# Nanobody design against a bacterial GIY-YIG nuclease family protein

The site on this bacterial GIY-YIG nuclease family protein posed a problem of mixed chemistry. Leucine and phenylalanine side chains lay among small polar residues, accessible backbone groups and positively charged lysine and arginine. A binder had to cover the nonpolar surface while giving suitable partners to any polar groups it shielded from water.

Target sequence: MYYVYILQSKKNQSLYIGYTTDIEKRLTEHNSGKSQATRPFRPYELIYYEAFVNMKDAKSREEYLKSGWGRRTINKMLKNYFL

Starting nanobody (VHH) sequence: EVQLVESGGGLVQPGGSLRLSCVGSGRMDRVQFMGWYRQAPGQEPEFLARIFWNGRTNYADSVKGRFTISRDLAKSTVYLQMDYLKPEDTAVYYCNALHFNSNREAWGQGTQVTVSS

The two are predicted to dock like this:
Amino acid sequence: MYYVYILQSKKNQSLYIGYTTDIEKRLTEHNSGKSQATRPFRPYELIYYEAFVNMKDAKSREEYLKSGWGRRTINKMLKNYFL
Amino acid sequence: EVQLVESGGGLVQPGGSLRLSCVGSGRMDRVQFMGWYRQAPGQEPEFLARIFWNGRTNYADSVKGRFTISRDLAKSTVYLQMDYLKPEDTAVYYCNALHFNSNREAWGQGTQVTVSS
């Protein structure tokens, strides 16, 4: 399975949107400081993920969620979490 | 590639109010949050408030109930309303911003706030 996920920083509540084949391993890598993209704002919490059978579908979804249109989708699908 | 310019600082008496403005330019459509920090001489920088793309806000405990962050999206501007000011609020106030997918915050040059009789 191919996963698209959303993390939230406990430090500044910023979101990070990523792609992986192993969510648990990837979250550990982020929080251990192995990823430059997330290192300054650790620790992170996993707040959402989606699973795809096809890698290209997962990559397209990651790209969408990072877009301006995707920001509206995130706000809608996590409405109660952001209250 | 966001440029931030603070304004509205100045001298105010204890118990007074002041509103700071932060005008952003550049790629403002990708901003995830904007916020405010302050630094007094000889002190570490202190987080004050943050407002996110979806309108949610966070406040430091030290300023809850006295400071209010707000925004005007059409003007690409974020405000910090500061009420019941105390001499301890004297500092340089900085605006910051973070883009989606960035690990680096942008900062303004700061505006001085002095609370004195």

All structures and changes in binding described here came from computation, not measurement. Residues are numbered sequentially along each chain, without an antibody numbering scheme. Each mutant was made from the baseline, the best design at that point, and compared with it.

## The CDR3 and CDR2 contacts

The model said that mutating binder Leu98 to Lys and Asn101 to Lys greatly weakened the interface. In the baseline, these CDR3 residues had rested against target Phe41 and grazed target Lys66, respectively. The mutant could not be placed reliably, so its contacts were unknown. A charge beside an aromatic patch and a lysine facing another lysine were both plausible liabilities, but their effects could not be separated.

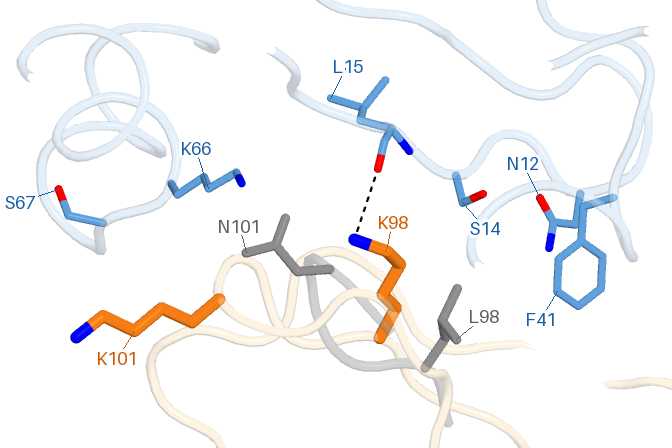
Leu98 to Lys and Asn101 to Lys near target Ser14, Phe41 and Lys66, with old side chains in gray, new ones in orange and target residues in blue. Each close-up shows one of several predicted models, with close polar atoms joined by dashes; the text goes by what most predictions agree on, which may be fewer bonds.

The sequence with Arg50 changed to Leu, in CDR2, was predicted to bind much more loosely. The arginine had lain against target Asn12, and no dependable binding arrangement emerged without it. Leucine is shorter and has no polar tip, which may have made it a poor neighbor for this polar stretch.

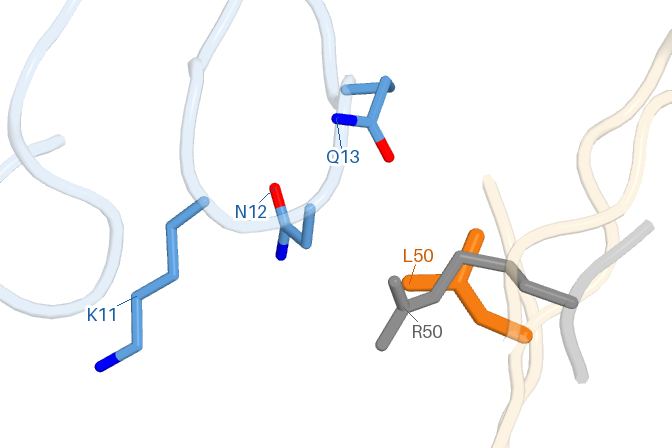
Arg50 to Leu, shown with target Lys11, Asn12 and Gln13.

For the mutant combining Phe52 to Gln with Asn54 to Gly, the forecast was far worse binding. Binder Phe52 had covered target Gln13, while Asn54 had packed against target Asn75 and hydrogen-bonded to it. The mutations removed both a ring and an amide from CDR2, and the resulting complex was too uncertain to interpret. Either loss could have been responsible, and the starting design remained the baseline.

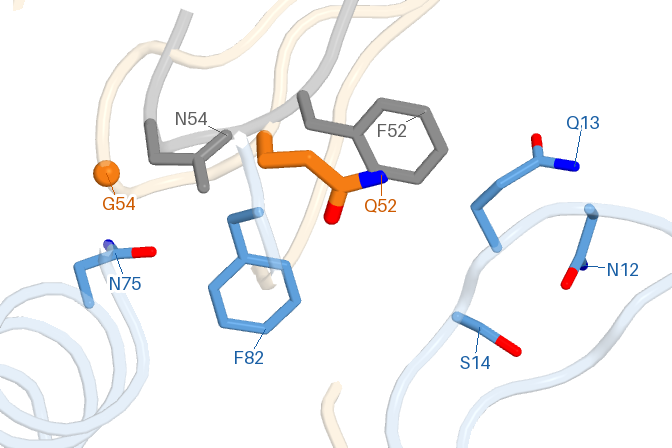
Phe52 to Gln and Asn54 to Gly, shown with target Gln13, Asn75 and their neighbors.

Against the target, the form carrying His99 to Glu and Asn101 to Asp was predicted to outperform the baseline. Position 99 in CDR3 had no persistent target contact before or after. Asp101, however, packed against target Lys66 and formed a salt bridge, where the neutral asparagine had only brushed it.

Nearby, binder Asn103 gave up its contact with target Pro40 and its hydrogen bond to the Gln36 backbone. It instead hydrogen-bonded to the Ala37 backbone and to Tyr44, and packed against Phe41. Charge pairing and this rearrangement were both reasonable explanations for the gain, though neither mutation was tested alone. Both were carried into the new baseline.

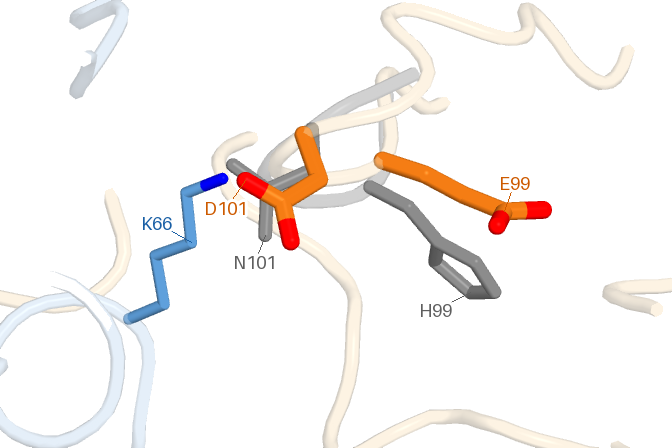
Asn101 to Asp and His99 to Glu, shown with target Lys66.

When Arg50 to Leu was made on this baseline, the binder's predicted hold was much weaker. Here the arginine had hydrogen-bonded to target Gln13 as well as touching Asn12, and the leucine mutant again lacked a credible placement. The same result in both backgrounds suggested that this position needed arginine's reach or polarity.

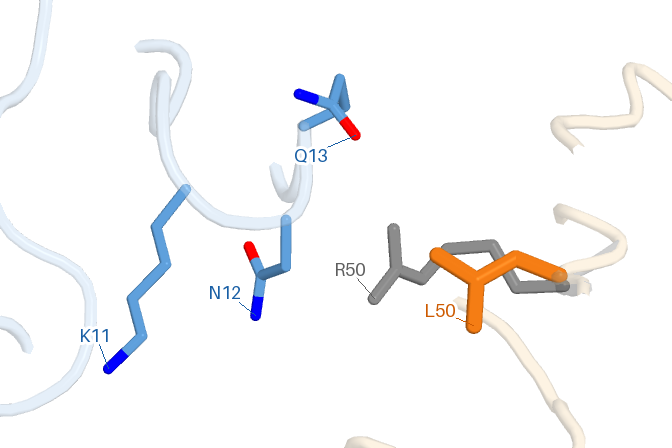
Arg50 to Leu, with the mutant laid onto the earlier design's pose beside target Lys11, Asn12 and Gln13.

## CDR1 and the target's Asn12, Ser14 and Arg71

According to the model, Asp29 to Leu weakened the interface. This CDR1 residue hydrogen-bonded to target Arg71 through its backbone, and leucine kept that bond, so the contacts did not explain the loss. The aspartate may have contributed longer-range attraction to the positive site, or helped to shape the loop.

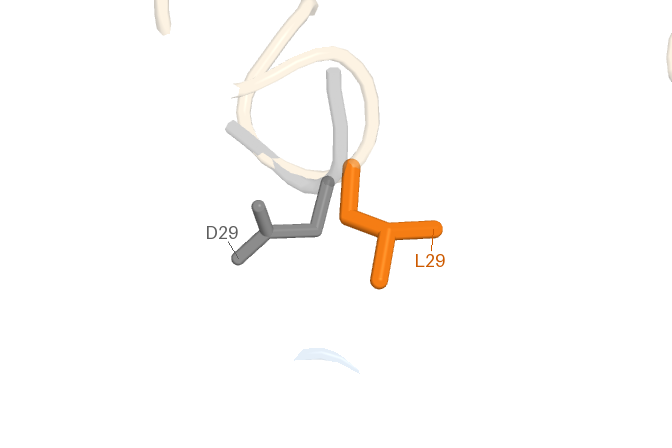
Asp29 to Leu, with no target residue close enough to be drawn.

The sequence containing Phe33 to Ile was expected to bind more loosely. The CDR1 phenylalanine had leaned on target Asn12, whereas isoleucine touched Ser14. Binder Gln32 also lost its packing against target Leu15, and Arg50 lost its hydrogen bond to Gln13. A branched hydrophobic side chain apparently could not replace the flat ring, which may also have supported its neighbors.

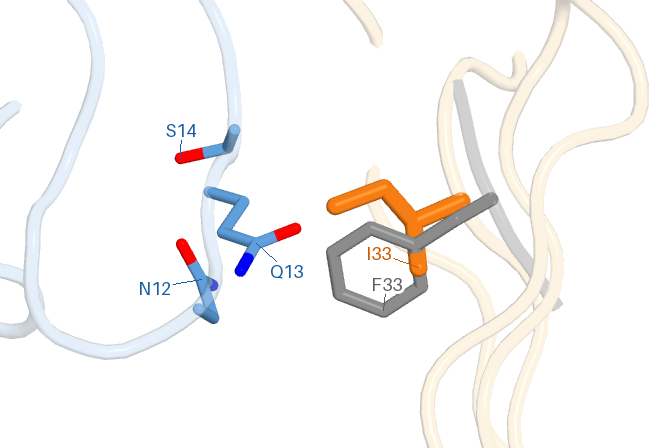
Phe33 to Ile, shown with target Asn12, Gln13 and Ser14.

## The surface from Lys66 to Ala37 and Tyr44

The prediction for the Asp101 to Glu mutant was worse binding. Glutamate still packed against target Lys66 but no longer formed the salt bridge, and an added contact between binder Phe33 and target Ser14 did not compensate. Since the charge was unchanged, the extra methylene probably put the carboxylate in a less useful place.

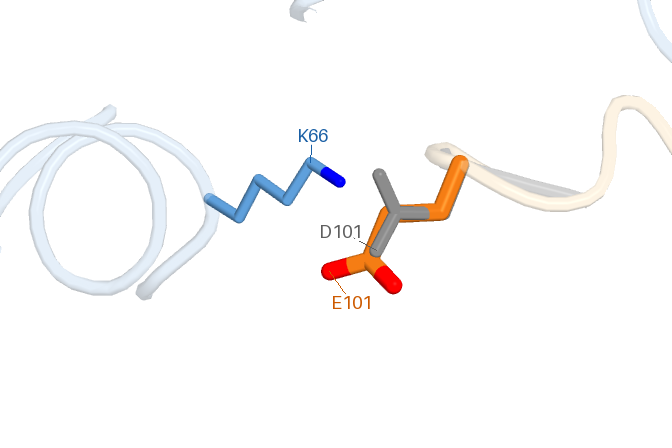
Asp101 to Glu, shown with target Lys66.

The Asn103 to Gln form performed worse than the baseline in the calculations. Asparagine had linked the target's Ala37 backbone and Tyr44 through hydrogen bonds while packing against Ala37 and Phe41. Glutamine stayed against Ala37, but bonded to the Leu15 backbone and touched Tyr16 in place of the other partners. Binder Gln32 also lost its packing on Leu15. The longer amide seemed to overshoot the position that suited asparagine.

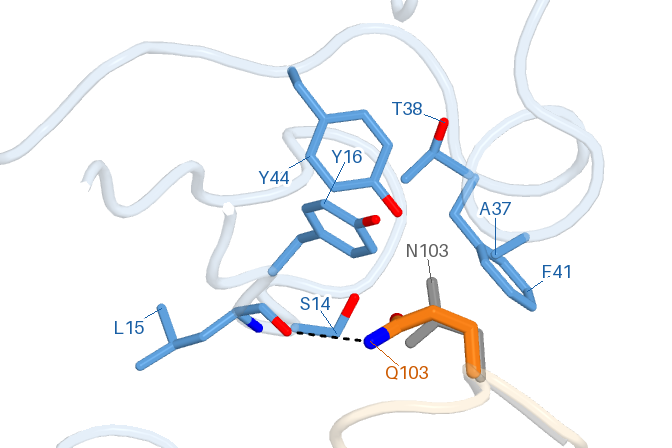
Asn103 to Gln, shown with target Leu15, Tyr16, Ala37, Phe41 and Tyr44.

With Asn103 changed to Thr, the modelled hold on the target was much weaker. Threonine retained only the packing against target Ala37, losing the hydrogen bonds and the Phe41 contact. Its short, branched side chain evidently could not present a hydroxyl where the amide had been.

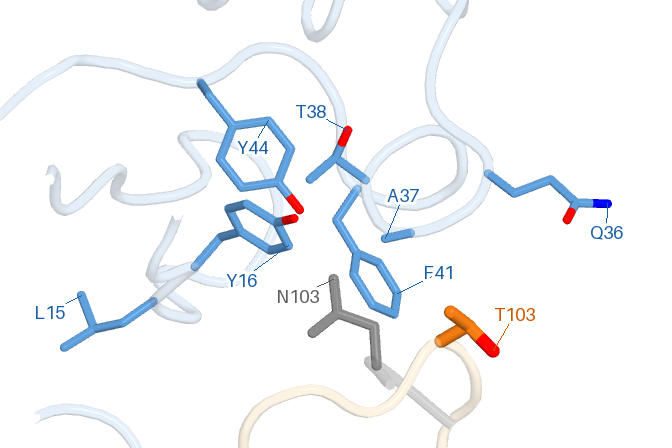
Asn103 to Thr, shown with target Ala37, Thr38, Phe41 and Tyr44.

The model indicated that Asp101 to Thr weakened the interface. Threonine remained against target Lys66 but, being neutral, could not form a salt bridge. Together with the glutamate result, this suggested that both charge and side-chain length mattered at position 101.

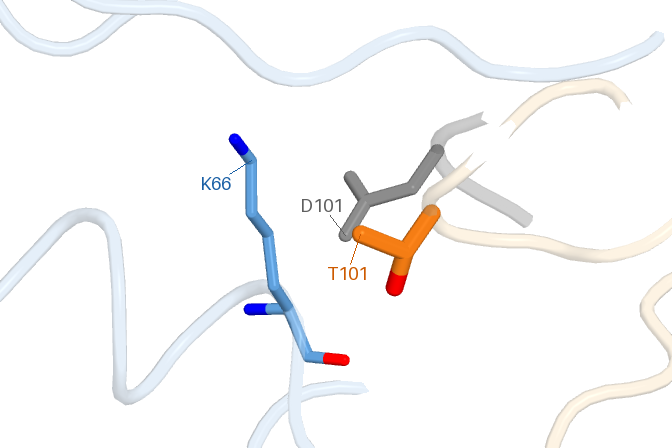
Asp101 to Thr, shown with target Lys66.

The sequence containing Asn103 to Gly was computed to bind far more loosely. Glycine only skimmed target Ala37 and Phe41, the hydrogen bonds at this position disappeared, and binder Arg50 lost its bond to target Gln13. Removing the side chain probably left this niche unfilled and may also have made CDR3 more flexible.

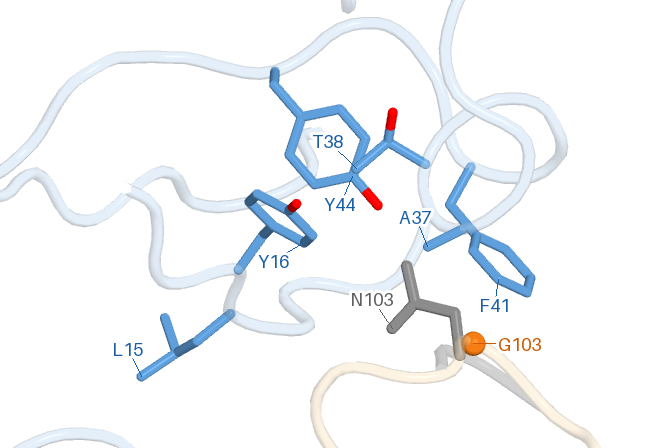
Asn103 to Gly, shown with target Ala37, Phe41 and Tyr44.

For the neighboring CDR3 mutation, Ser102 to Tyr, the forecast was much poorer binding. Both residues made only glancing contact with target Ala37, so the ring added no useful packing. Elsewhere, binder Gln32 lost its packing on target Leu15, Arg50 its bond to Gln13, and Glu105 its contact with Phe41. These scattered losses suggested that the bulky residue disturbed the loop or the seating of the whole binder.

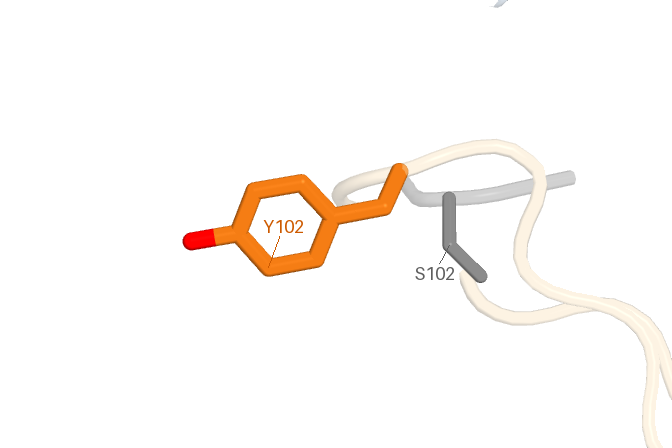
Ser102 to Tyr, with no target residue close enough to be drawn.

The form combining Asp29 to Pro with Asn103 to Ile was predicted to fall far below the baseline. No trustworthy complex was obtained, so the fate of the bonds from position 29 to target Arg71 and from position 103 to Ala37 and Tyr44 could not be seen. Proline restricts the backbone and isoleucine has no side-chain hydrogen-bonding group, so either could have contributed.

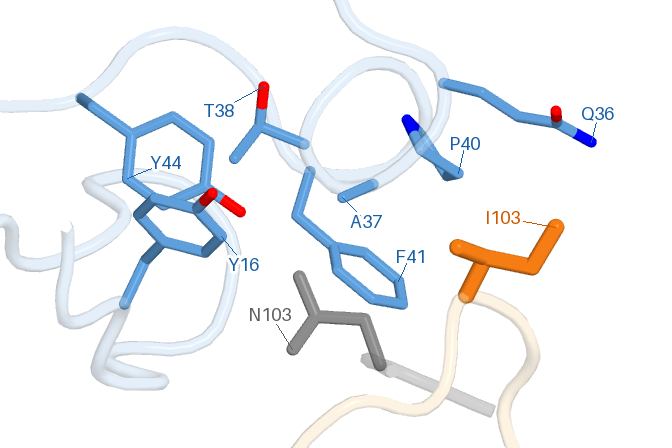
Asn103 to Ile, shown with target Ala37, Phe41, Tyr44 and nearby residues.

## The strip from Asn12 to Leu15 and its neighbors

In the Phe33 to His mutant, the binder's predicted hold was much weaker. Like isoleucine, histidine touched target Ser14 instead of Asn12. A smaller, more polar ring was therefore no substitute, perhaps because it lacked phenylalanine's reach and nonpolar area. The modest contact change did not account for the size of the loss, and the baseline still differed from the start only at Glu99 and Asp101.

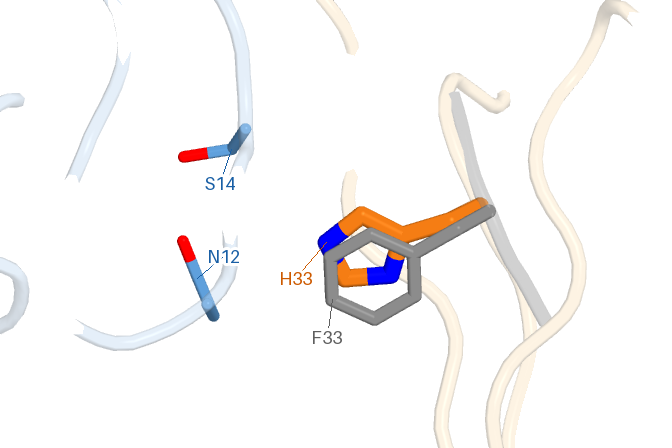
Phe33 to His, shown with target Asn12 and Ser14.

The model said that Phe100 to Trp, in CDR3, strengthened the interface. Phenylalanine had packed against target Arg71, and tryptophan kept that contact while extending to Leu15. Binder Phe33 also picked up target Ser14. The larger indole plausibly covered the leucine while still offering an aromatic face to the arginine. Trp100 joined the baseline.

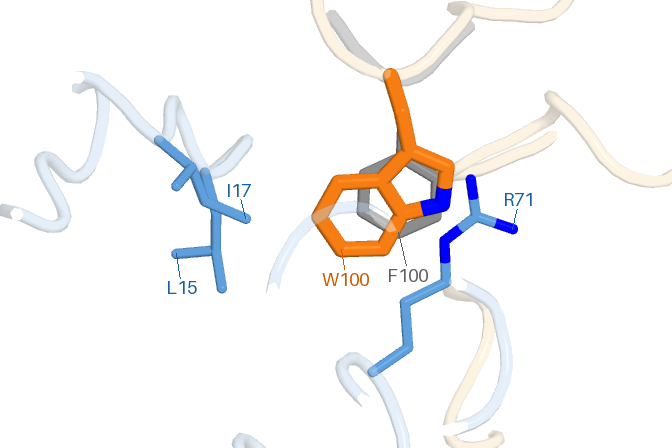
Phe100 to Trp, shown with target Leu15, Ile17 and Arg71.

The sequence containing Leu98 to Phe was predicted to bind more tightly still. Leucine had contacted target Phe41, whereas phenylalanine reached both Phe41 and Ser14. The ring appeared to fill the space between them more completely while keeping a nonpolar partner for Phe41. This mutation was also carried forward.

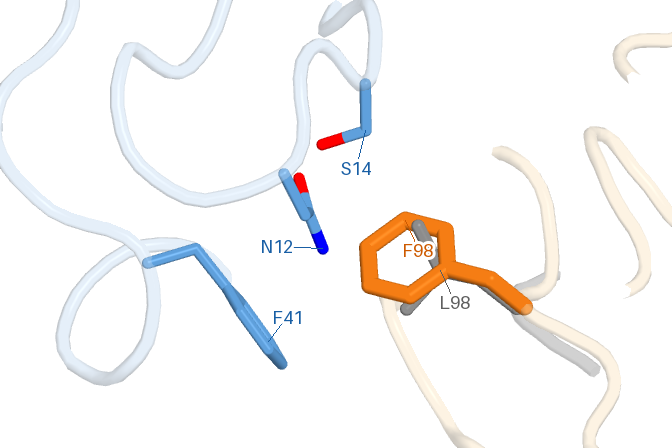
Leu98 to Phe, shown with target Asn12, Ser14 and Phe41.

For Gln32 to His together with Asn103 to Gln, the calculations gave far worse binding. In CDR1, His32 preserved the glutamine's packing against target Ser14 and Leu15 and its hydrogen bond to the Leu15 backbone. Gln103 touched Tyr16 and Ala37 but lost the asparagine's hydrogen bonds and its Phe41 contact. Gln103 alone had been unfavorable on an earlier baseline, which made it a likely contributor, but a cost from His32 could not be excluded.

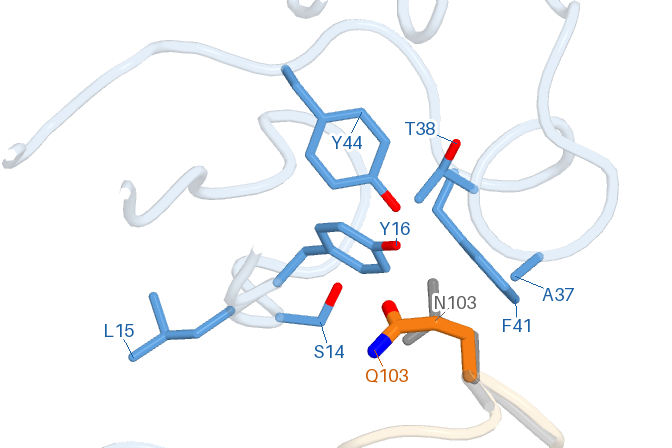
Asn103 to Gln, shown with target Leu15, Tyr16, Ala37, Phe41 and Tyr44.

Against the target, the Phe52 to Leu form was predicted to perform far worse than the baseline. The CDR2 ring had rested on target Gln13, but leucine made no lasting target contact. A new hydrogen bond from binder Arg50 to the target's Asn12 backbone did not make up for it. Gln13 seemed to need a broad aromatic surface, consistent with the earlier mutant that included Gln52.

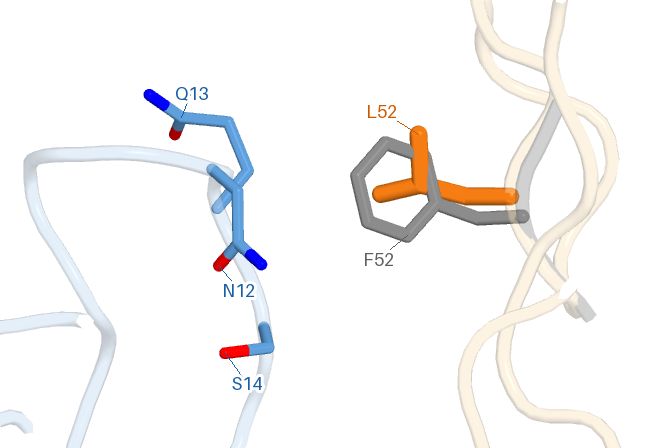
Phe52 to Leu, shown with target Asn12, Gln13 and Ser14.

## The assembled interface

The best design combined Leu98 to Phe, His99 to Glu, Phe100 to Trp and Asn101 to Asp, all in CDR3. It was predicted to bind far better than the starting nanobody, and its interface was modelled with confidence.

Final sequence: EVQLVESGGGLVQPGGSLRLSCVGSGRMDRVQFMGWYRQAPGQEPEFLARIFWNGRTNYADSVKGRFTISRDLAKSTVYLQMDYLKPEDTAVYYCNAFEWDSNREAWGQGTQVTVSS

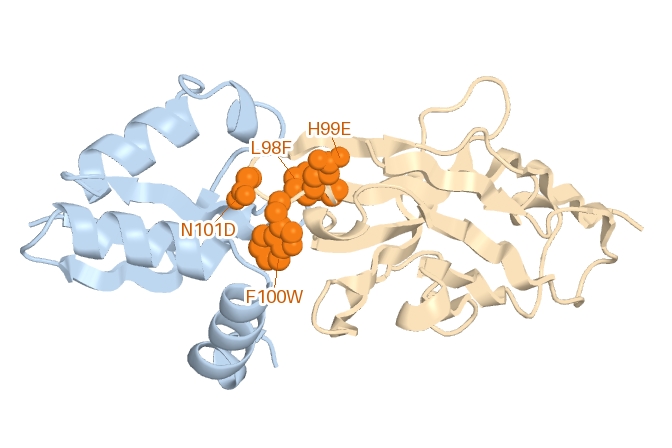
The whole final complex, with the target in pale blue, the binder in pale orange and the side chains that differ from the start as orange spheres.

## What this target wants from a binder

The predictions favored aromatic residues that spanned neighboring target side chains: binder Phe98 across Ser14 and Phe41, and Trp100 across Leu15 and Arg71. They also favored keeping Phe33 against target Asn12, Phe52 against Gln13, and the long, polar Arg50 beside Asn12.

The polar positions called for precise length. Binder Asn103, bonded to the target's Ala37 backbone and Tyr44, was preferred to Gln, Thr and Gly. Asp101 was preferred to Glu and Thr beside target Lys66, although the final model showed packing there without the earlier salt bridge. Asp29 was favored over Leu near target Arg71, while the contribution of Glu99 remained unresolved.

Other binder contacts persisted but were never tested individually: Gln32 with target Ser14 and Leu15, Trp53 with Leu15 and Phe82, Asn54 with Asn75, Arg56 with Phe82, and Glu105 with Phe41. The predictions argued against shrinking the rings at 33 and 52, putting leucine at 50 or tyrosine at 102, introducing lysines at 98 and 101 together, and assuming that a chemically similar residue would serve at 101 or 103.